Substitutions in a nanobody modelled against a Vibrio pyridoxamine 5'-phosphate oxidase putative domain protein

A helical glutamate stood out at the site studied here, meeting aromatic, aliphatic and charged side chains of the starting nanobody at once. The target was a Vibrio protein annotated as containing a putative pyridoxamine 5'-phosphate oxidase domain. Nothing was tested at the bench: all structures and effects on binding came from a model.

Target sequence: MNKNIDKSLIKFLNKNKILTLCVSSGEELWAASCIFSFNEIDVSAIISTSHKTRHASMMTENNIVAGTIGSKLSLLKSMGIQYRGVINLLEGERYTVAKGSYLKKYPYLKNKVSDIWKISFDEIKLVSMTMGRHHRIEWLRDNHTRIN

Starting nanobody sequence: QVQLVESGGGLVQAGGSLRLACIASGRTISDYDMAWFRQAPGKEREFVAAIVWRLGDTYYGESVKGRFTISRDNAKNTVYLQMNRLKPEDTAVYFCAAADRGYGPIRDPDRYDFWGQGTQVTVSS

Modelled complex:
Amino acid sequence: MNKNIDKSLIKFLNKNKILTLCVSSGEELWAASCIFSFNEIDVSAIISTSHKTRHASMMTENNIVAGTIGSKLSLLKSMGIQYRGVINLLEGERYTVAKGSYLKKYPYLKNKVSDIWKISFDEIKLVSMTMGRHHRIEWLRDNHTRIN
Amino acid sequence: QVQLVESGGGLVQAGGSLRLACIASGRTISDYDMAWFRQAPGKEREFVAAIVWRLGDTYYGESVKGRFTISRDNAKNTVYLQMNRLKPEDTAVYFCAAADRGYGPIRDPDRYDFWGQGTQVTVSS
Repeated sequence: MNKNIDKSLIKFLNKNKILTLCVSSGEELWAASCIFSFNEIDVSAIISTSHKTRHASMMTENNIVAGTIGSKLSLLKSMGIQYRGVINLLEGERYTVAKGSYLKKYPYLKNKVSDIWKISFDEIKLVSMTMGRHHRIEWLRDNHTRIN
Repeated sequence: QVQLVESGGGLVQAGGSLRLACIASGRTISDYDMAWFRQAPGKEREFVAAIVWRLGDTYYGESVKGRFTISRDNAKNTVYLQMNRLKPEDTAVYFCAAADRGYGPIRDPDRYDFWGQGTQVTVSS
């Protein structure tokens, strides 16, 4: 695995089911909640959403996206991810493989899968707080392997 | 890895029509977002139209909306630009472009990795 991604970040991503997807086109912004599955090999999220939605129209026009994952709060602990990446529609064999892994995690969605999209993460920030102490774990695509 | 060759340019009187074709080789156009850009002398490259590969959704530059139509024929591996009600302002070199999972806005030339050589369109008054 060429990506040097923190194992606690992988565990958090694999545990969560829903991401907020923020999209933009021109001066407009929109957001939607999507059920996702994480792929640790290429550091991506697979989502199922129709290309006919408002957010899909906007992300087709500009495929740079951002969002959040996780927001469970307890009295003593909070954790959440902020992310940025590039979203693309999957077709052909990429679609078939991604759909298979998505349905492995969510078999009860077999009859509800529409179009399959991949968010290739460029930046992930895990922010956590435990008993007032703040921790941040960051991952950047390309920068974790750069010599600069 | 995909090669793009434009054709169908030429001289036409204002009010007339032309159809440009962009023939792809090497890979199928259904794997790519396809776009047309144009460049007039002394001006920056301007977005004309785009078609997303599987979705078939189309996008147009404001100056051509309602007059130009982008389409594709997957069997011929070809993207077309039908240009109607041509104006002298449409005079430019027209370029076909392709992106395999491009990065950024569909109207931005930097999203597109592969470009044709261009075909000249000249609209006389």

Residues are numbered sequentially along each chain, without an antibody scheme. The glutamate, target Glu61, contacted binder Tyr59, Ile106 and Arg107. The binder's CDR2 loop also reached target His51, Leu89 and Glu91, while CDR3 ran along target Asn62, Asn63 and Ile64. Each mutant was made from, and compared with, the best design up to that point, called the template.

Asp57→Lys, in CDR2, was predicted to boost binding. The aspartate had no stable partner, whereas the lysine formed a hydrogen bond to the target's own Ser57, plausibly owing to its longer reach. Binder Trp53 also settled against target His51, Thr60 and Leu89, while binder Val52 and Leu55 lost some packing. This mutant became the template.

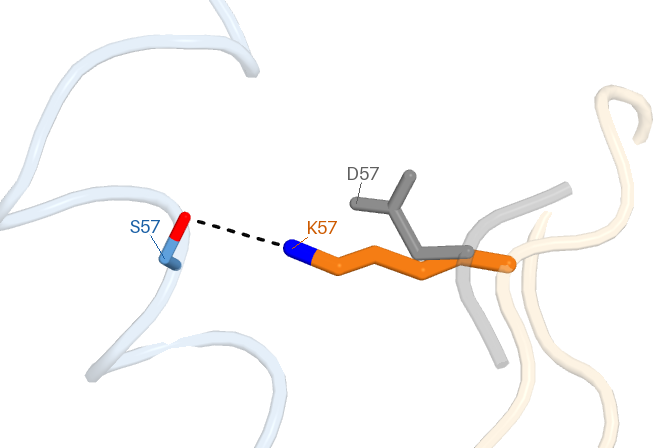
Asp57→Lys beside target Ser57, with the old side chain gray, the new one orange and target residues blue. In every panel, a dashed line is a polar contact in that particular model; a bond that most other predictions lack is treated as absent in the text.

The CDR3 mutant Arg101→Asp was predicted to bind more weakly. The arginine had sat near the like charge of target Arg94, and the aspartate made a salt bridge there instead. However, packing against target Asn88 and Asn148 was lost, along with a hydrogen bond to Asn148. Those contacts apparently outweighed the better charge match.

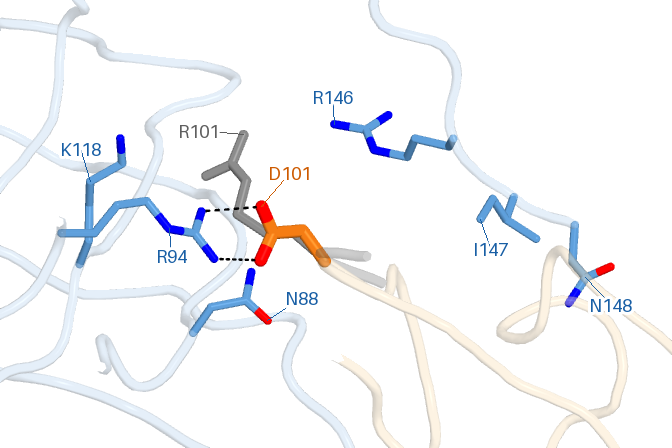
Arg101→Asp among target Asn88, Arg94 and Asn148.

Asp33→Ile in CDR1 and Tyr103→Gly in CDR3, made together, were predicted to boost binding. The aspartate had lacked a lasting contact, and the isoleucine only grazed target Thr60. The tyrosine had lain against target Ile64, Val86 and Arg146 and hydrogen-bonded to Arg84 and Asp122, whereas glycine merely brushed the surface. The nanobody shifted, giving up the new Trp53 packing and bringing its Asp31 against target Glu91 and into a salt bridge with Arg94. The gain may have come from this repositioning, though this mutant could not apportion it between the substitutions. Both were carried forward.

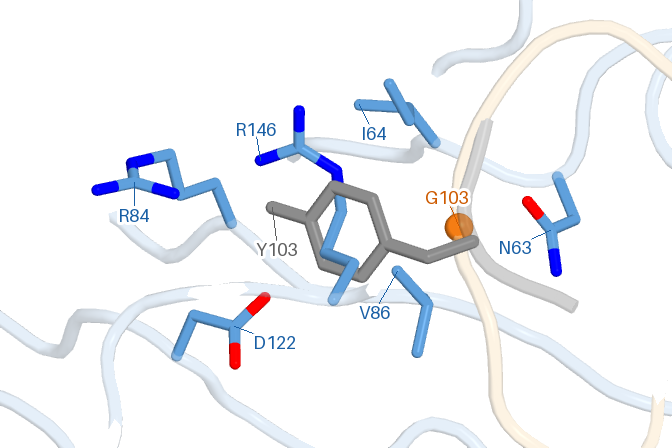
Tyr103→Gly near target Ile64, Arg84, Val86, Asp122 and Arg146.

Pro105→Arg, in CDR3, left predicted binding essentially unchanged. Both residues rested against target Asn62, so the proline ring seemed dispensable for that contact. Binder Gly104 gained a hydrogen bond between its backbone and that of target Asn63, without evident benefit, and the template kept its proline.

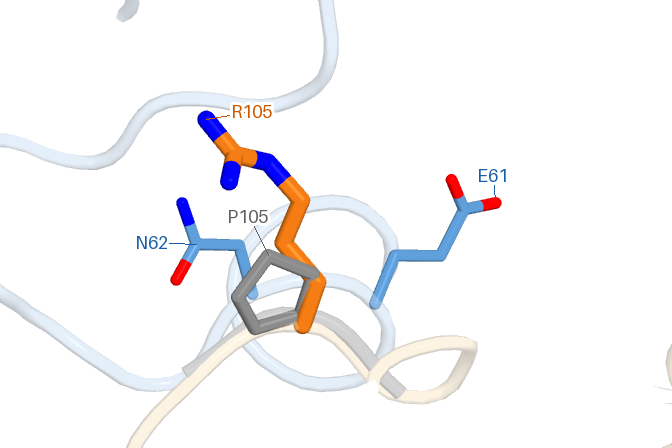
Pro105→Arg beside target Glu61 and Asn62.

Combining Ile106→Phe and Arg111→Tyr in CDR3 was predicted to diminish binding severely. The isoleucine had packed against target Glu61, with a hydrogen bond joining their backbones. The arginine had bonded to the backbone of target Thr60 and leaned on Asn63. The mutant could not be placed reliably on the target; either aromatic ring, or both, may have been a poor fit.

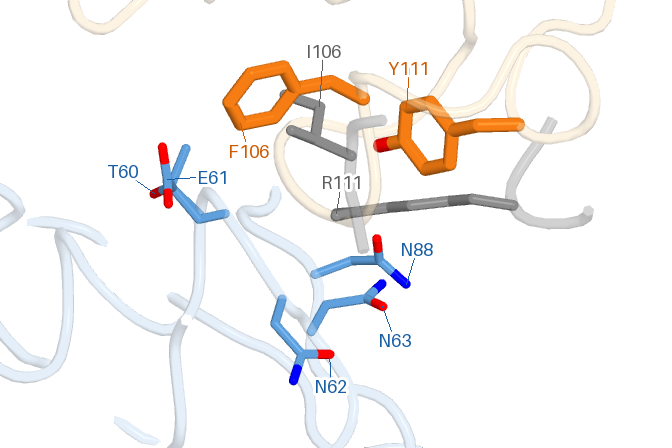
Ile106→Phe and Arg111→Tyr, with target Thr60, Glu61, Asn62 and Asn63.

With Ile106→Thr alone, the nanobody was predicted to bind far more weakly. Again no dependable binding orientation emerged. Threonine is branched like isoleucine and offers the same backbone groups, but is smaller and polar. The nonpolar side chain may therefore have been needed to cover the hydrocarbon part of target Glu61 and steady the backbone pairing.

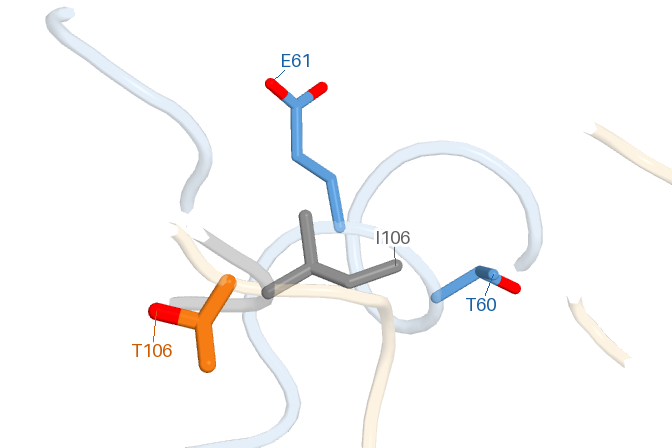
Ile106→Thr near target Thr60 and Glu61, with the mutant overlaid on the template's pose.

Gly102→Asp, also in CDR3, was predicted to diminish binding sharply. The glycine backbone had hydrogen-bonded to target Asn63, and the mutant's position on the target was too uncertain to interpret. Glycine permits close approaches and unusual backbone angles, either of which an aspartate could have prevented.

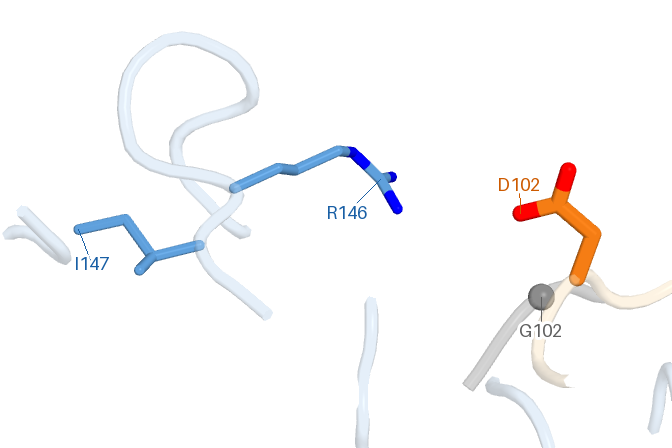
Gly102→Asp with target Arg146 and Ile147.

The CDR2 mutant Leu55→Ser was predicted to bind more weakly. Leucine had packed against target His51 and Leu89, while serine held no persistent contact. A short polar side chain probably could not cover the histidine ring and the neighbouring hydrocarbon surface.

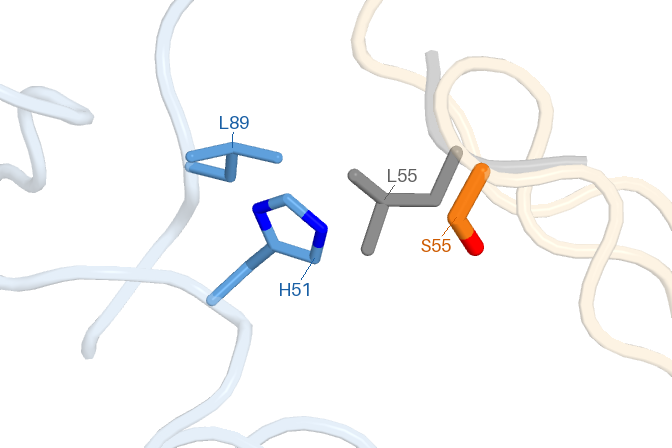
Leu55→Ser facing target His51 and Leu89.

Asp113→Ile, late in CDR3, was likewise predicted to diminish binding. A glancing contact with target Arg146 gave way to an equally light one with Ile147. Binder Arg101 gained a backbone hydrogen bond with target Asn88, while binder Arg111 lost its bond to Thr60. Removing a negative charge near an arginine may have mattered, but the contacts offered no clear explanation.

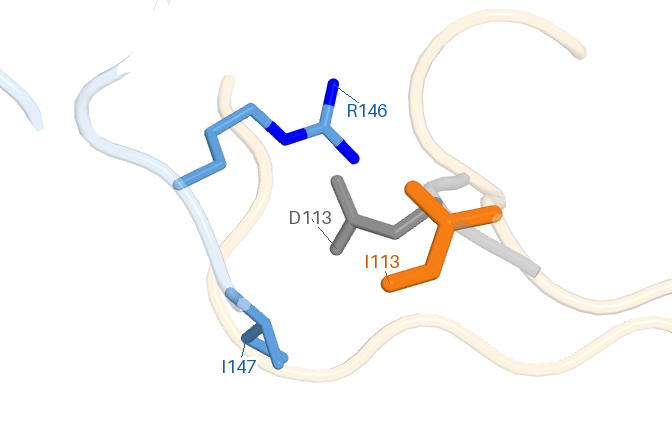
Asp113→Ile near target Arg146 and Ile147.

Arg27→Tyr, in CDR1, made no appreciable difference to predicted binding. The arginine had been close to target Arg94, and the tyrosine found no regular partner. Any repulsion between the arginines thus seemed minor, and the substitution was not kept.

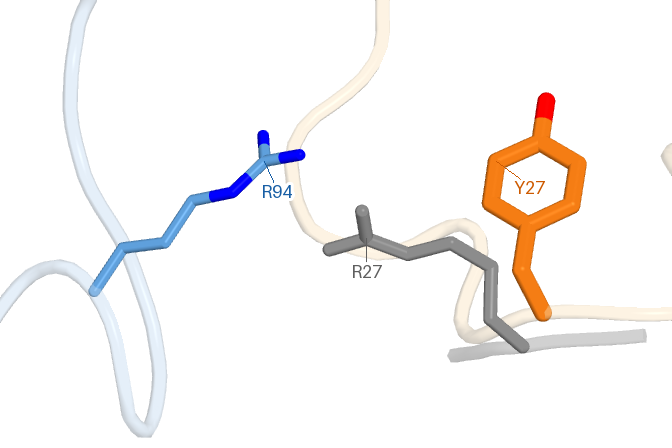
Arg27→Tyr with target Arg94.

The mutant Ile33→Tyr was predicted to bind more weakly. Where isoleucine had just reached target Thr60, tyrosine packed against Asn88 and Leu89 and hydrogen-bonded to the Leu89 backbone. Binder Asp31 moved closer against target Arg94, but both it and binder Arg54 lost interactions with target Glu91, including the Arg54 salt bridge. The large ring perhaps gained its contacts by disturbing the surrounding fit.

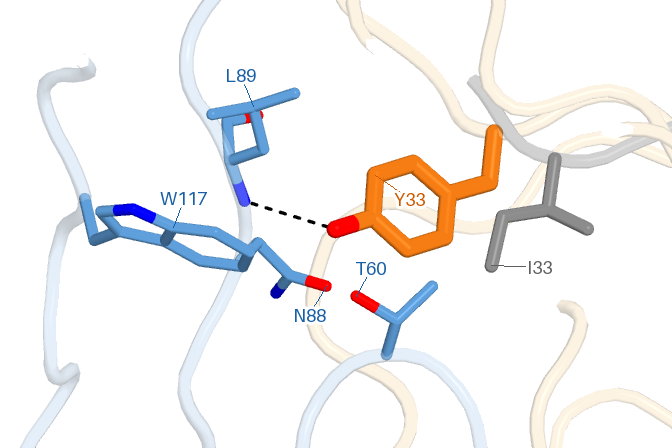
Ile33→Tyr among target Thr60, Asn88 and Leu89.

Together, Tyr32→Phe in CDR1 and Gly103→Ser in CDR3 were predicted to leave binding about the same. The tyrosine's faint contact with target Arg94 disappeared, the serine packed against target Val86, and binder Arg111 lost its bond to Thr60. A small side chain seemed tolerable at 103, although opposing effects could have cancelled. Neither substitution was retained.

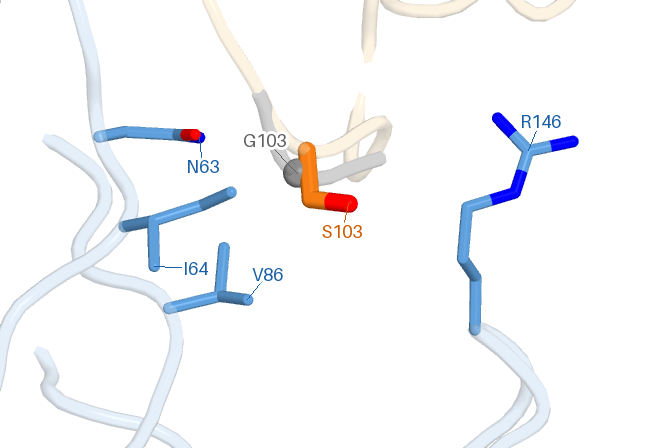
Gly103→Ser near target Asn63, Ile64 and Val86.

Gly104→His, in CDR3, was predicted to diminish binding. The backbone hydrogen bond to target Asn63 survived, and the histidine ring added no contact. Binder Arg101 gained interactions with target Asn88 and Arg94, while binder Arg111 again released Thr60. The cost may have been strain in a loop suited to glycine.

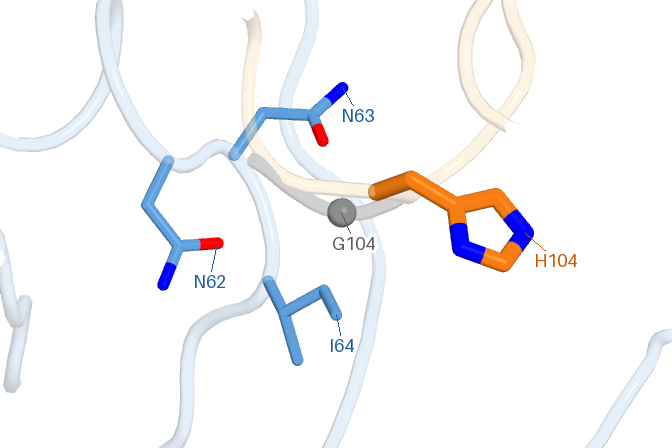
Gly104→His beside target Asn62, Asn63 and Ile64.

Predicted binding held level with Asp31→Met in CDR1. The aspartate had packed against target Leu90 and Glu91 and formed a salt bridge with Arg94, whereas methionine only skimmed Glu91. Binder Arg54 also lost its salt bridge to Glu91. These charge pairs apparently contributed little overall, as is common where water competes for them. The template was unchanged.

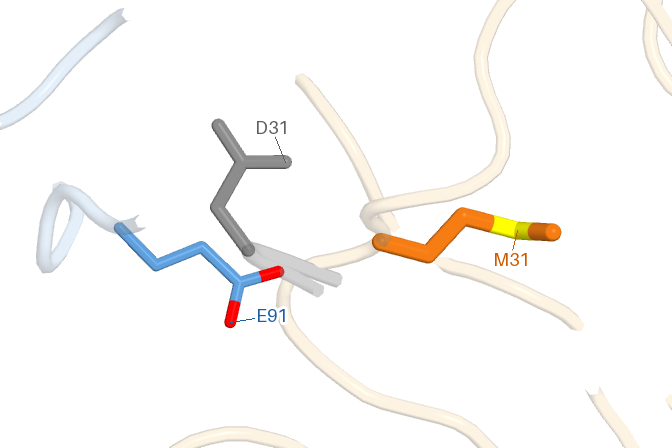
Asp31→Met near target Glu91, with the template overlaid on the mutant's pose.

The reversion Gly103→Tyr was predicted to bind more weakly. Tyrosine recovered its packing against target Val86 and Arg146 and its hydrogen bond to Asp122, while binder Arg111 lost its bond to Thr60. Because Ile33 remained in place, this mutant showed that glycine was itself favored over tyrosine in that background. The ring may have hindered the seating of the rest of the loop.

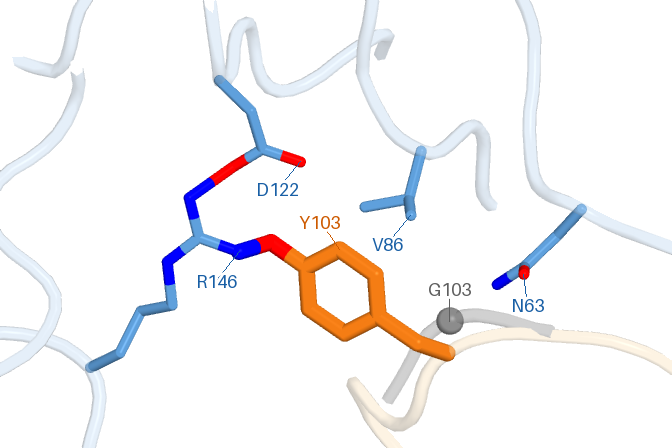
Gly103→Tyr among target Asn63, Val86, Asp122 and Arg146.

Arg107→Tyr, in CDR3, had a negligible predicted effect on binding. The arginine had formed a salt bridge with target Glu61 in the starting design, but in the template it made only marginal contact, as did the tyrosine. Its charge seemed to matter little by this stage, and the mutant was set aside.

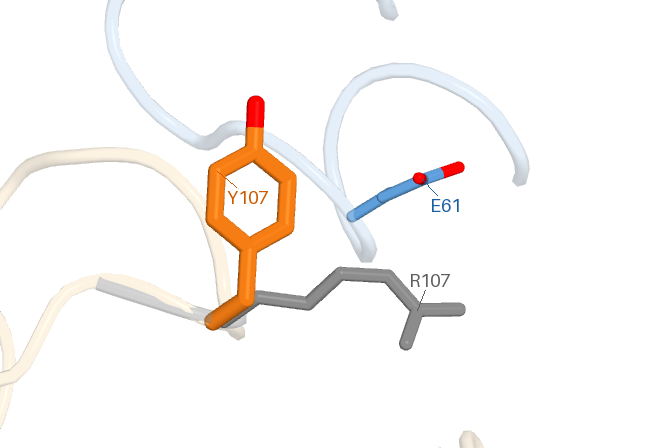
Arg107→Tyr beside target Glu61.

With Asp31→Pro, the nanobody was predicted to bind more tightly. Proline made no sustained contact, giving up the aspartate's interactions with target Leu90, Glu91 and Arg94, and binder Arg54 lost its salt bridges to Glu91 and Asp115. Instead, binder Ile29 packed against target Arg94, and binder Tyr32 against Asn88 and Leu89. Since methionine had brought no gain, proline's constrained backbone, rather than removal of the charge, probably helped to position these neighbours. This mutant became the template.

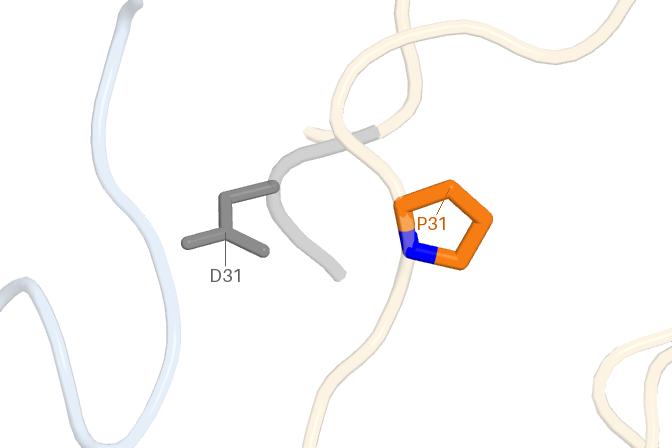
Asp31→Pro, with the template overlaid on the mutant's pose and no target residue close enough to draw.

The CDR3 pair Asp100→Gln and Arg111→Lys was predicted to diminish binding drastically. The aspartate had formed a salt bridge with target Arg94, and the arginine had rested against Asn63. No trustworthy complex was obtained for the mutant. Glutamine lacks the negative charge and lysine the flat guanidinium group, but their effects could not be separated.

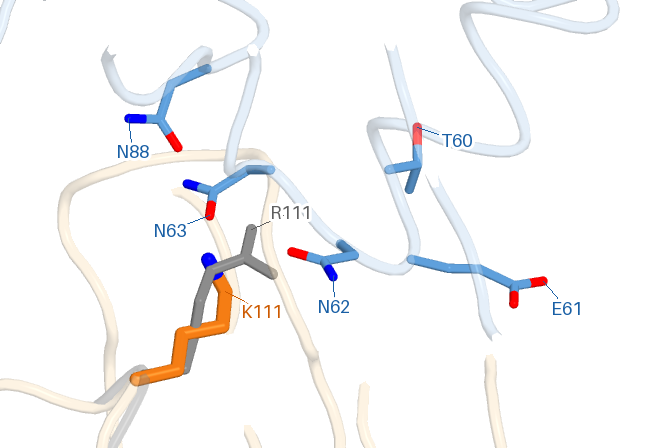
Arg111→Lys near target Thr60, Asn62 and Asn63, with the mutant overlaid on the template's pose.

The best design overall carried Asp31→Pro, Asp33→Ile, Asp57→Lys and Tyr103→Gly. It was predicted to bind far more tightly than the starting nanobody, with a confidently modelled interface.

Final nanobody sequence: QVQLVESGGGLVQAGGSLRLACIASGRTISPYIMAWFRQAPGKEREFVAAIVWRLGKTYYGESVKGRFTISRDNAKNTVYLQMNRLKPEDTAVYFCAAADRGGGPIRDPDRYDFWGQGTQVTVSS

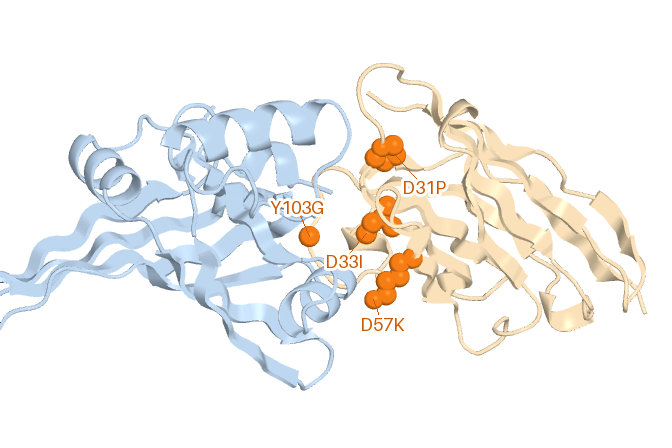
The final complex, with the target pale blue, the binder pale orange and side chains that differ from the start shown as orange spheres.

The predictions favored a binder whose CDR3 backbone lay close along target Glu61 to Asn63, with isoleucine at binder position 106, glycine at 102 and 104, and a very small residue at 103. Target His51 and Leu89 were best met by a nonpolar side chain such as binder Leu55. Around target Asn88 to Arg94, proline at binder position 31 was favored, with Ile29 and Tyr32 supplying the packing, and arginine was preferred to aspartate at 101. Lysine was preferred to aspartate at binder position 57, although its bond to Ser57 was not among the final contacts. Binder Asp100, paired with target Arg94, and binder Arg111, against Asn63, seemed worth preserving, though neither was changed alone.

The predictions argued against small polar residues at binder positions 55 and 106, aspartate at 102, isoleucine at 113, and rings at 33, 103 and 104. An added salt bridge or hydrogen bond was no assurance of tighter predicted binding, and the fit of the loops as a whole appeared to matter more.